User: The target is small ribosomal subunit protein bS16.

Target sequence: MAAKIRLQRHGSKKRPFYFIVVADARSPRDGKFIQKLGTYNPLTIPATIELDRQKALEWLNKGATPTDTVRRILSFKGVLYLKHLLRGVKLGLFDEAAAMQKFTAWSAEHDEQIKKRTAKAIEERKAKRRVASAAPRRAAAPREESAPNATAEGNSE

Starting binder: SVEEMKEVVEEMIELVKDFKKRLVAFLKELKKEIEKYEKNGGSNEDDKEDIRWLVGWFMQYRNQKKKEFKELLKKLKKLLN

Computed backbone of the complex, before any changes:
Amino acid sequence: MAAKIRLQRHGSKKRPFYFIVVADARSPRDGKFIQKLGTYNPLTIPATIELDRQKALEWLNKGATPTDTVRRILSFKGVLYLKHLLRGVKLGLFDEAAAMQKFTAWSAEHDEQIKKRTAKAIEERKAKRRVASAAPRRAAAPREESAPNATAEGNSE
Amino acid sequence: SVEEMKEVVEEMIELVKDFKKRLVAFLKELKKEIEKYEKNGGSNEDDKEDIRWLVGWFMQYRNQKKKEFKELLKKLKKLLN
């Protein structure tokens, strides 16, 4: 049996929400799955990812193949880095304590980068609201023709 | 002291033995990874990345053990004075 790790769409047409699932490769995308590993909500700022890292790692080690989008999620949550670290431990190249120090350092740097991105996204949204509220004061100025590039989905990275 | 010198040499011997063991394990694993890369068409970016991490970790390990060996040689040199 070929297992895949993929996103399963839930939510409504205008409000997508995803389960991160392990499923048989032959199963329909939104059909039966073997196990739910977590959720992905692209509509929040920052995008919300809830993931059981340990179970995701176990499935990867069993040979489950993530889709490209899930791979990015696994990378973002540090599962792929943890996989590489544990391989180094298995080979005896460094011990488990050193591996955990490396992972902790990565997590701290990663969290700091997320905070910077989130702060930028919030400031950009505030700036767009100020421009929009100031637009009526410009007499005869053309209104912004619908520029749909300011949605919350466009701020998800 | 001659006894301290003998202890340093024994420590160096054990370091080299352990390094050889880890080198063999690394080469076996690297061979498996290259075979996986070939099996998947020789262009899979995820397989390449697995190889890069494996090699990178071993290079870091090698550099650390090289430093340890050098420090043991320095210690032996001091004992000869």
């Amino acid at each position: 049996m070929a297992a895949k790790i993929r996103l399963q769409r839930h939510g409504s047409k205008k409000r997508p929400f995803y389960f991160i699932v392990v499923a048989d490769a032959r199963s329909p995308r939104d059909g039966k799955f073997i196990q739910k590993l977590g959720t992905y909500n692209p509509l929040t700022i920052p995008a919300t990812i809830e993931l059981d890292r340990q179970k995701a790692l176990e499935w990867l080690n069993k040979g489950a193949t993530p889709t490209d989008t899930v791979r990015r999620i696994l990378s973002f949550k540090g599962v792929l880095y943890l996989k590489h670290l544990l391989r180094g431990v298995k080979l005896g190249l460094f011990d488990e304590a050193a591996a955990m120090q490396k992972f902790t350092a990565w997590s701290a740097e990663h969290d700091e980068q997320i905070k910077k991105r989130t702060a930028k996204a919030i400031e950009e949204r505030k700036a767009k609201r100020r421009v929009a509220s100031a637009a009526p004061r410009r007499a005869a100025a053309p209104r912004e023709e619908s520029a749909p590039n300011a949605t919350a989905e466009g701020n998800s990275e | 002291s001659v006894e301290e010198m003998k202890e340093v040499v024994e420590e160096m011997i054990e370091l080299v033995k352990d390094f050889k063991k880890r080198l063999v394990a690394f080469l076996k694993e690297l061979k498996k990874e290259i075979e996986k890369y070939e099996k998947n068409g020789g262009s899979n970016e995820d397989d390449k990345e697995d190889i890069r991490w494996l090699v990178g970790w071993f290079m870091q390990y090698r550099n650390q053990k090289k430093k340890e060996f050098k420090e043991l040689l320095k210690k032996l040199k001091k004992l000869l004075n």

All structures and binding changes here are computed predictions, not measurements. What does A25L do?

Reply: A25L leaves predicted binding about the same. Ala25, in the binder's first helix, only grazes the target's Leu91, and the larger leucine does no more. The starting design remains the template, the best so far, on which the next edit is made.

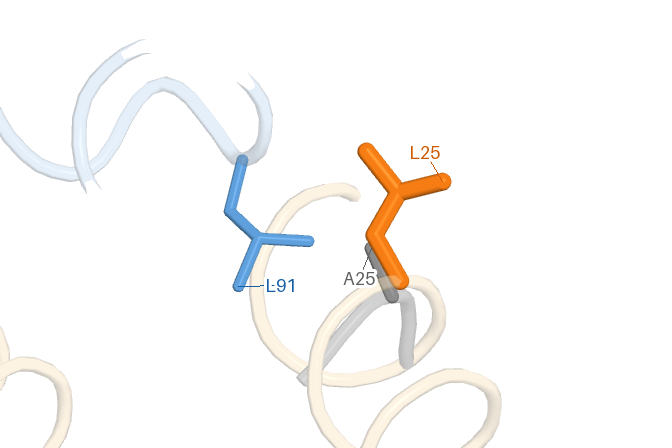
A25L beside target Leu91, with the old side chain gray, the new one orange and the target's residues blue. The close-ups each come from a single predicted structure, whose polar contacts are dashed; the text goes by what most predictions agree on, which may be fewer bonds.

User: What about F58Y?

Reply: With F58Y, the modelled interaction holds steady. The pose shifts, but either ring at this second-helix position rests against the target's Leu93, and the added hydroxyl finds no partner. The template keeps Phe58.

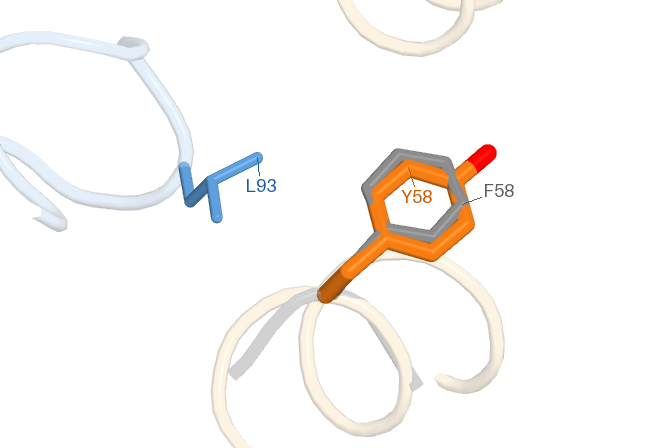
F58Y and target Leu93, with the old binder laid onto the new pose.

User: And D46Y?

Reply: D46Y makes a better predicted binder and becomes the template. Asp46, in the binder's second helix, forms a salt bridge with the target's Arg71. Tyrosine gives up that pairing but still touches the arginine, reaches the target's Leu60, Pro66 and Leu80, and hydrogen-bonds to its Lys83. Covering this largely nonpolar patch seems to outweigh the losses, which include the salt bridge from binder Glu29 to target Arg87.

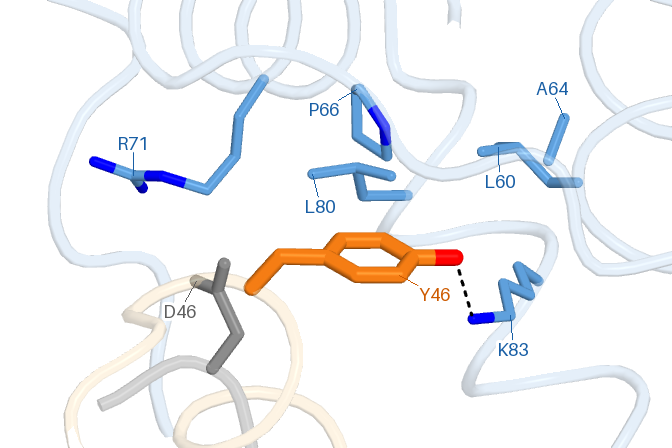
D46Y among target Leu60, Pro66, Arg71, Leu80 and Lys83.

User: How does W57M fare?

Reply: W57M makes little difference to predicted binding and is not kept. Trp57, in the binder's second helix, contacts the target's Tyr81, His84, Leu85, Phe94 and Lys102, and hydrogen-bonds to the histidine's backbone. Methionine touches just the target's His84, Gly88 and Phe94, so a smaller hydrophobic group may suffice.

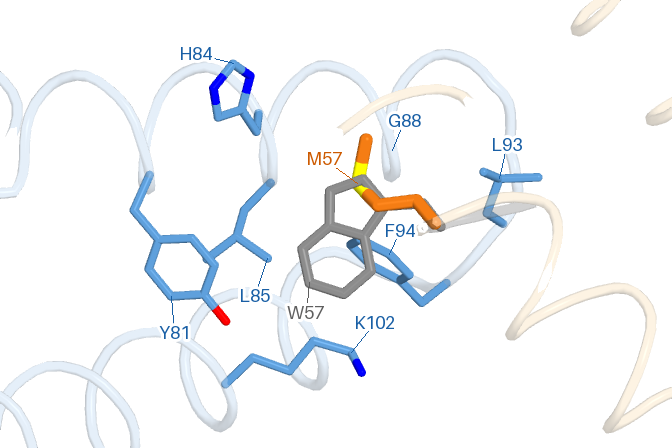
W57M with target Tyr81, His84, Leu85, Gly88, Phe94 and Lys102.

User: What happens with Y46V?

Reply: The modelled interaction gets much weaker with Y46V, so the template keeps Tyr46. Valine still meets the target's Pro66 and Arg71 but loses its Leu60, Leu80 and Lys83. A short, branched side chain probably cannot span the patch.

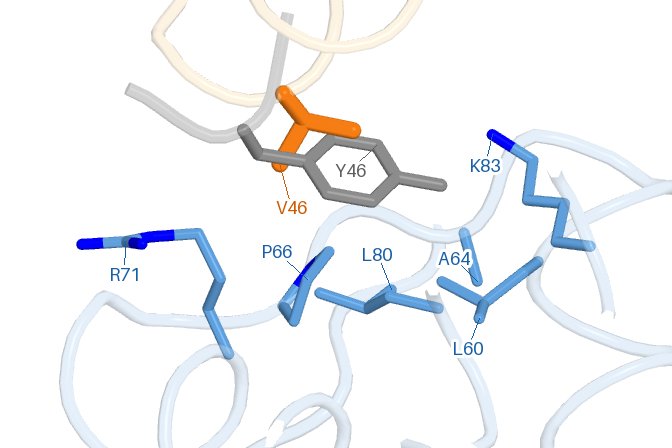
Y46V among target Leu60, Pro66, Arg71, Leu80 and Lys83.

User: And D50Y?

Reply: D50Y gives a far poorer predicted binder and is dropped. Asp50, in the binder's second helix, forms salt bridges with the target's Lys83 and Arg87. Tyrosine removes the charge and adds bulk, either of which could hurt, but this candidate's placement is too uncertain to read new contacts from.

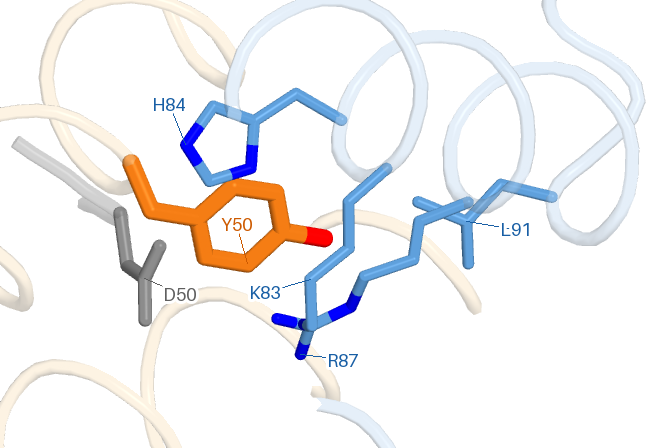
D50Y with target Lys83, His84, Arg87 and Leu91.

User: What does Y46F do?

Reply: Y46F is predicted to bind about as well as the template, which stays unchanged. Phenylalanine loses the hydrogen bond to the target's Lys83 while still covering its Leu60, Pro66, Arg71 and Leu80. Alongside the valine result, this suggests that the ring matters more than the hydroxyl.

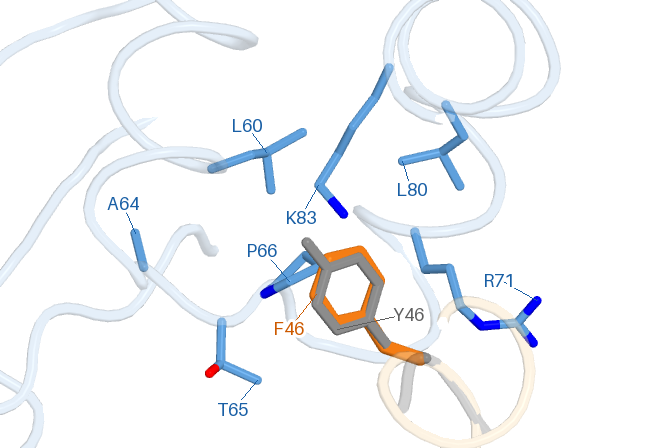
Y46F among target Leu60, Pro66, Arg71, Leu80 and Lys83.

User: How about L54M?

Reply: L54M strengthens the modelled interaction and is carried forward. Leu54, in the binder's second helix, only brushes the target's Arg87 and Leu91. Methionine settles against that arginine, perhaps because an unbranched, flexible chain fits along it more easily. The binder's Glu49 also gains contact with the target's His84, including a hydrogen bond.

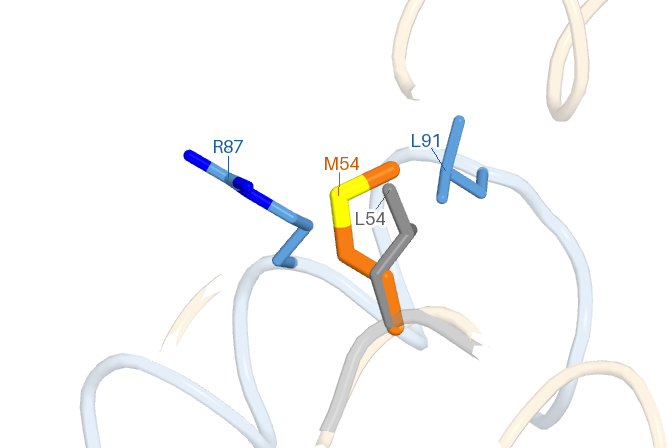
L54M beside target Arg87 and Leu91.

User: And D50P?

Reply: Predicted binding is much weaker with D50P, so the template keeps Asp50. Proline touches the target's His84 but gives up the salt bridge to its Lys83, and binder Tyr46 loses target Leu80 and Lys83. Lacking a backbone NH, proline may also distort the helix that carries these contacts.

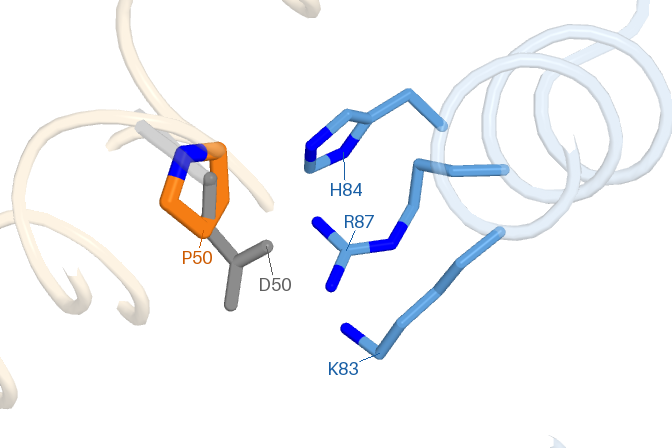
D50P with target Lys83, His84 and Arg87.

User: What comes of E33D?

Reply: E33D yields a better predicted binder, the new template. In the binder's first helix, the shorter aspartate keeps the salt bridge to the target's Arg87 without lying against it as glutamate does. Binder Glu29 regains its bridge to that arginine, and binder Met54 reaches target Leu91. The shorter acid may leave its neighbours more room.

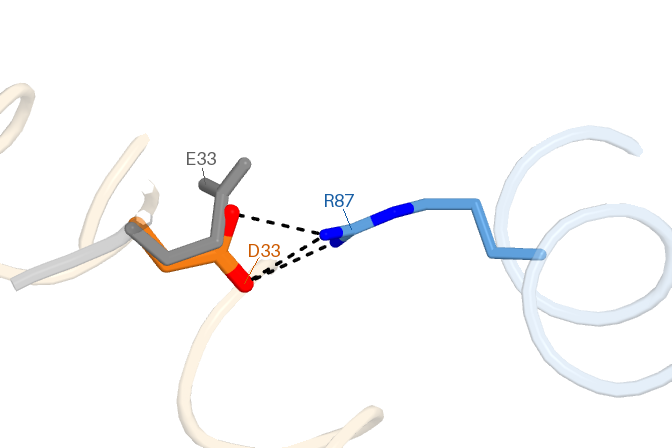
E33D beside target Arg87.

User: What does W57M do on this template?

Reply: W57M again leaves the modelled interaction about level, and the template retains Trp57. As before, methionine keeps the target's His84 and Phe94 and adds its Gly88, while losing tryptophan's wider reach and hydrogen bond. Those extras appear dispensable in both settings.

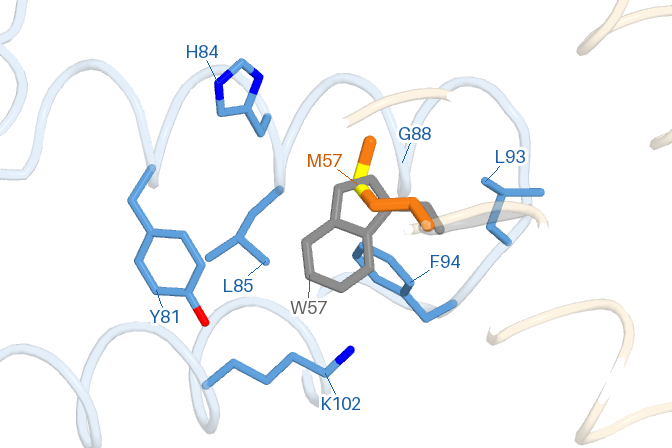
W57M with target Tyr81, His84, Leu85, Gly88, Phe94 and Lys102.

User: And E29Q?

Reply: E29Q is neither a better nor a poorer predicted binder, and is not adopted. Glutamine at this first-helix position stays against the target's Leu91 but loses the salt bridge to its Arg87. The binder's Asp50 picks up a bridge to that arginine, which may compensate.

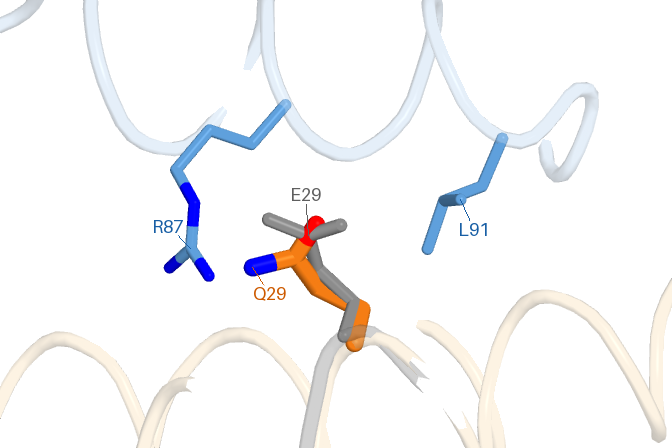
E29Q beside target Arg87 and Leu91.

User: What about W53E?

Reply: W53E weakens the modelled interaction sharply, so the template stands. Trp53, in the binder's second helix, lies against the target's Tyr81, His84 and Asn155. Glutamate retains only the tyrosine, hydrogen-bonding to it. The pose shifts and binder Tyr46 loses target Leu60, suggesting that tryptophan's broad ring helps seat the helix.

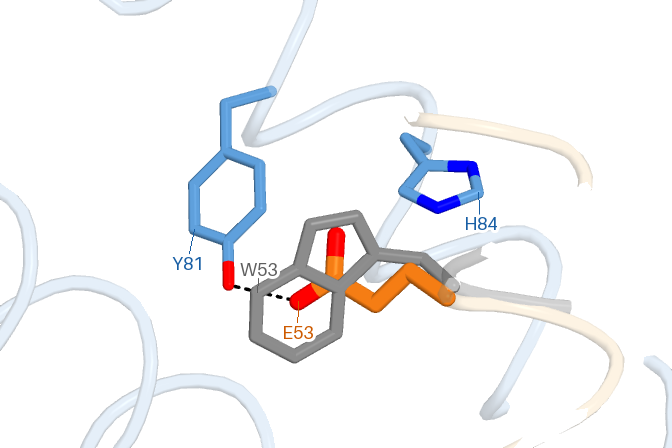
W53E with target Tyr81 and His84, the old binder laid onto the new pose.

User: How does D50E fare?

Reply: Predicted binding is essentially unchanged by D50E, and the template keeps Asp50. The longer acid preserves the bridge to the target's Lys83, adds one to its Arg87 and hydrogen-bonds to its His84, while binder Tyr46 loses its hydrogen bond. Given the tyrosine and proline results, negative charge seems useful here at either length.

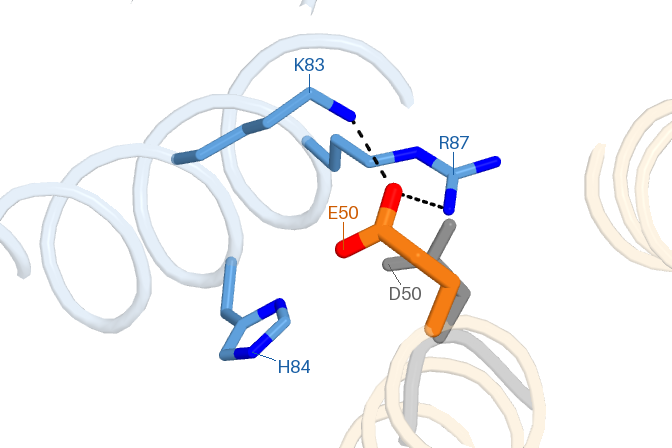
D50E with target Lys83, His84 and Arg87.

User: And F26L?

Reply: F26L produces a poorer predicted binder and is set aside. Phe26, in the binder's first helix, hardly reaches the target's Leu91, and leucine actually makes fuller contact, so that pairing doesn't explain the result. The cost may be indirect: binder Arg22 leaves target Gly92, and binder Glu49 loses a salt bridge to target Arg71.

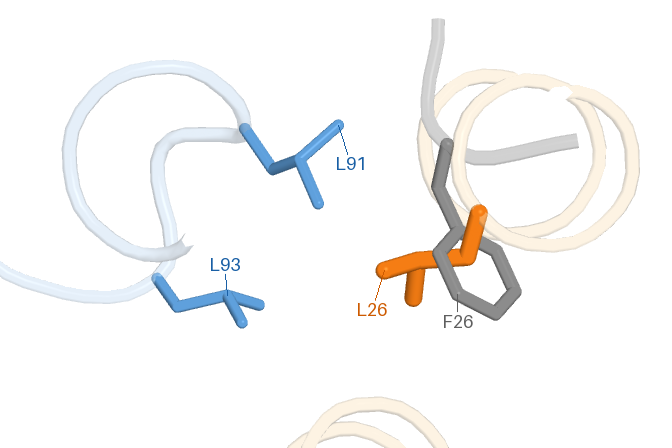
F26L with target Leu91 and Leu93.

User: What happens with R22E?

Reply: With R22E the modelled interaction gets far weaker, and the edit is not kept. Arg22, in the binder's first helix, rests against Gly92 in a target loop, whereas glutamate finds no lasting contact. The pose shifts, separating binder Tyr46 from target Arg71. Either the lost contact or the charge reversal could be responsible.

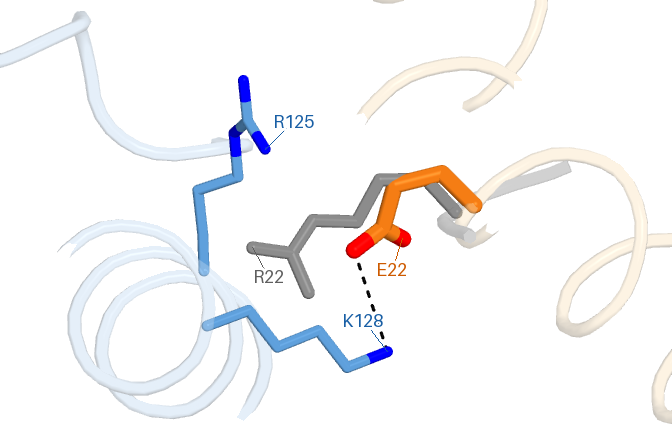
R22E with target Arg125 and Lys128, the old binder laid onto the new pose.

User: Which candidate is best overall?

Reply: The template carrying D46Y, L54M and E33D is best, a far better predicted binder than the start, with a confidently modelled interface.

Final binder: SVEEMKEVVEEMIELVKDFKKRLVAFLKELKKDIEKYEKNGGSNEYDKEDIRWMVGWFMQYRNQKKKEFKELLKKLKKLLN

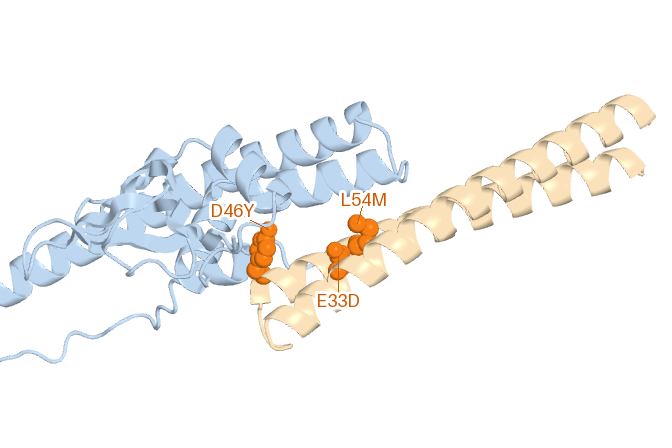
The final complex, target pale blue and binder pale orange, with side chains that differ from the start as orange spheres.

User: What does this target want from a binder?

Reply: The predictions favor large hydrophobic side chains along the binder's second helix: an aromatic ring at 46 for the target's Leu60, Pro66 and Leu80, tryptophan at 53 for its Tyr81 and His84, and methionine at 54 for its Arg87 and Leu91. Binder position 57 accepts tryptophan or methionine, and 58 phenylalanine or tyrosine.

They also favor acids facing the target's Lys83 and Arg87, with aspartate at binder position 33 and either acid at 50, though the charge at 29 appears optional. The binder's Arg22 and Phe26 are best retained. They disfavor valine at binder position 46, tyrosine or proline at 50, leucine at 26, and glutamate at 22 or 53.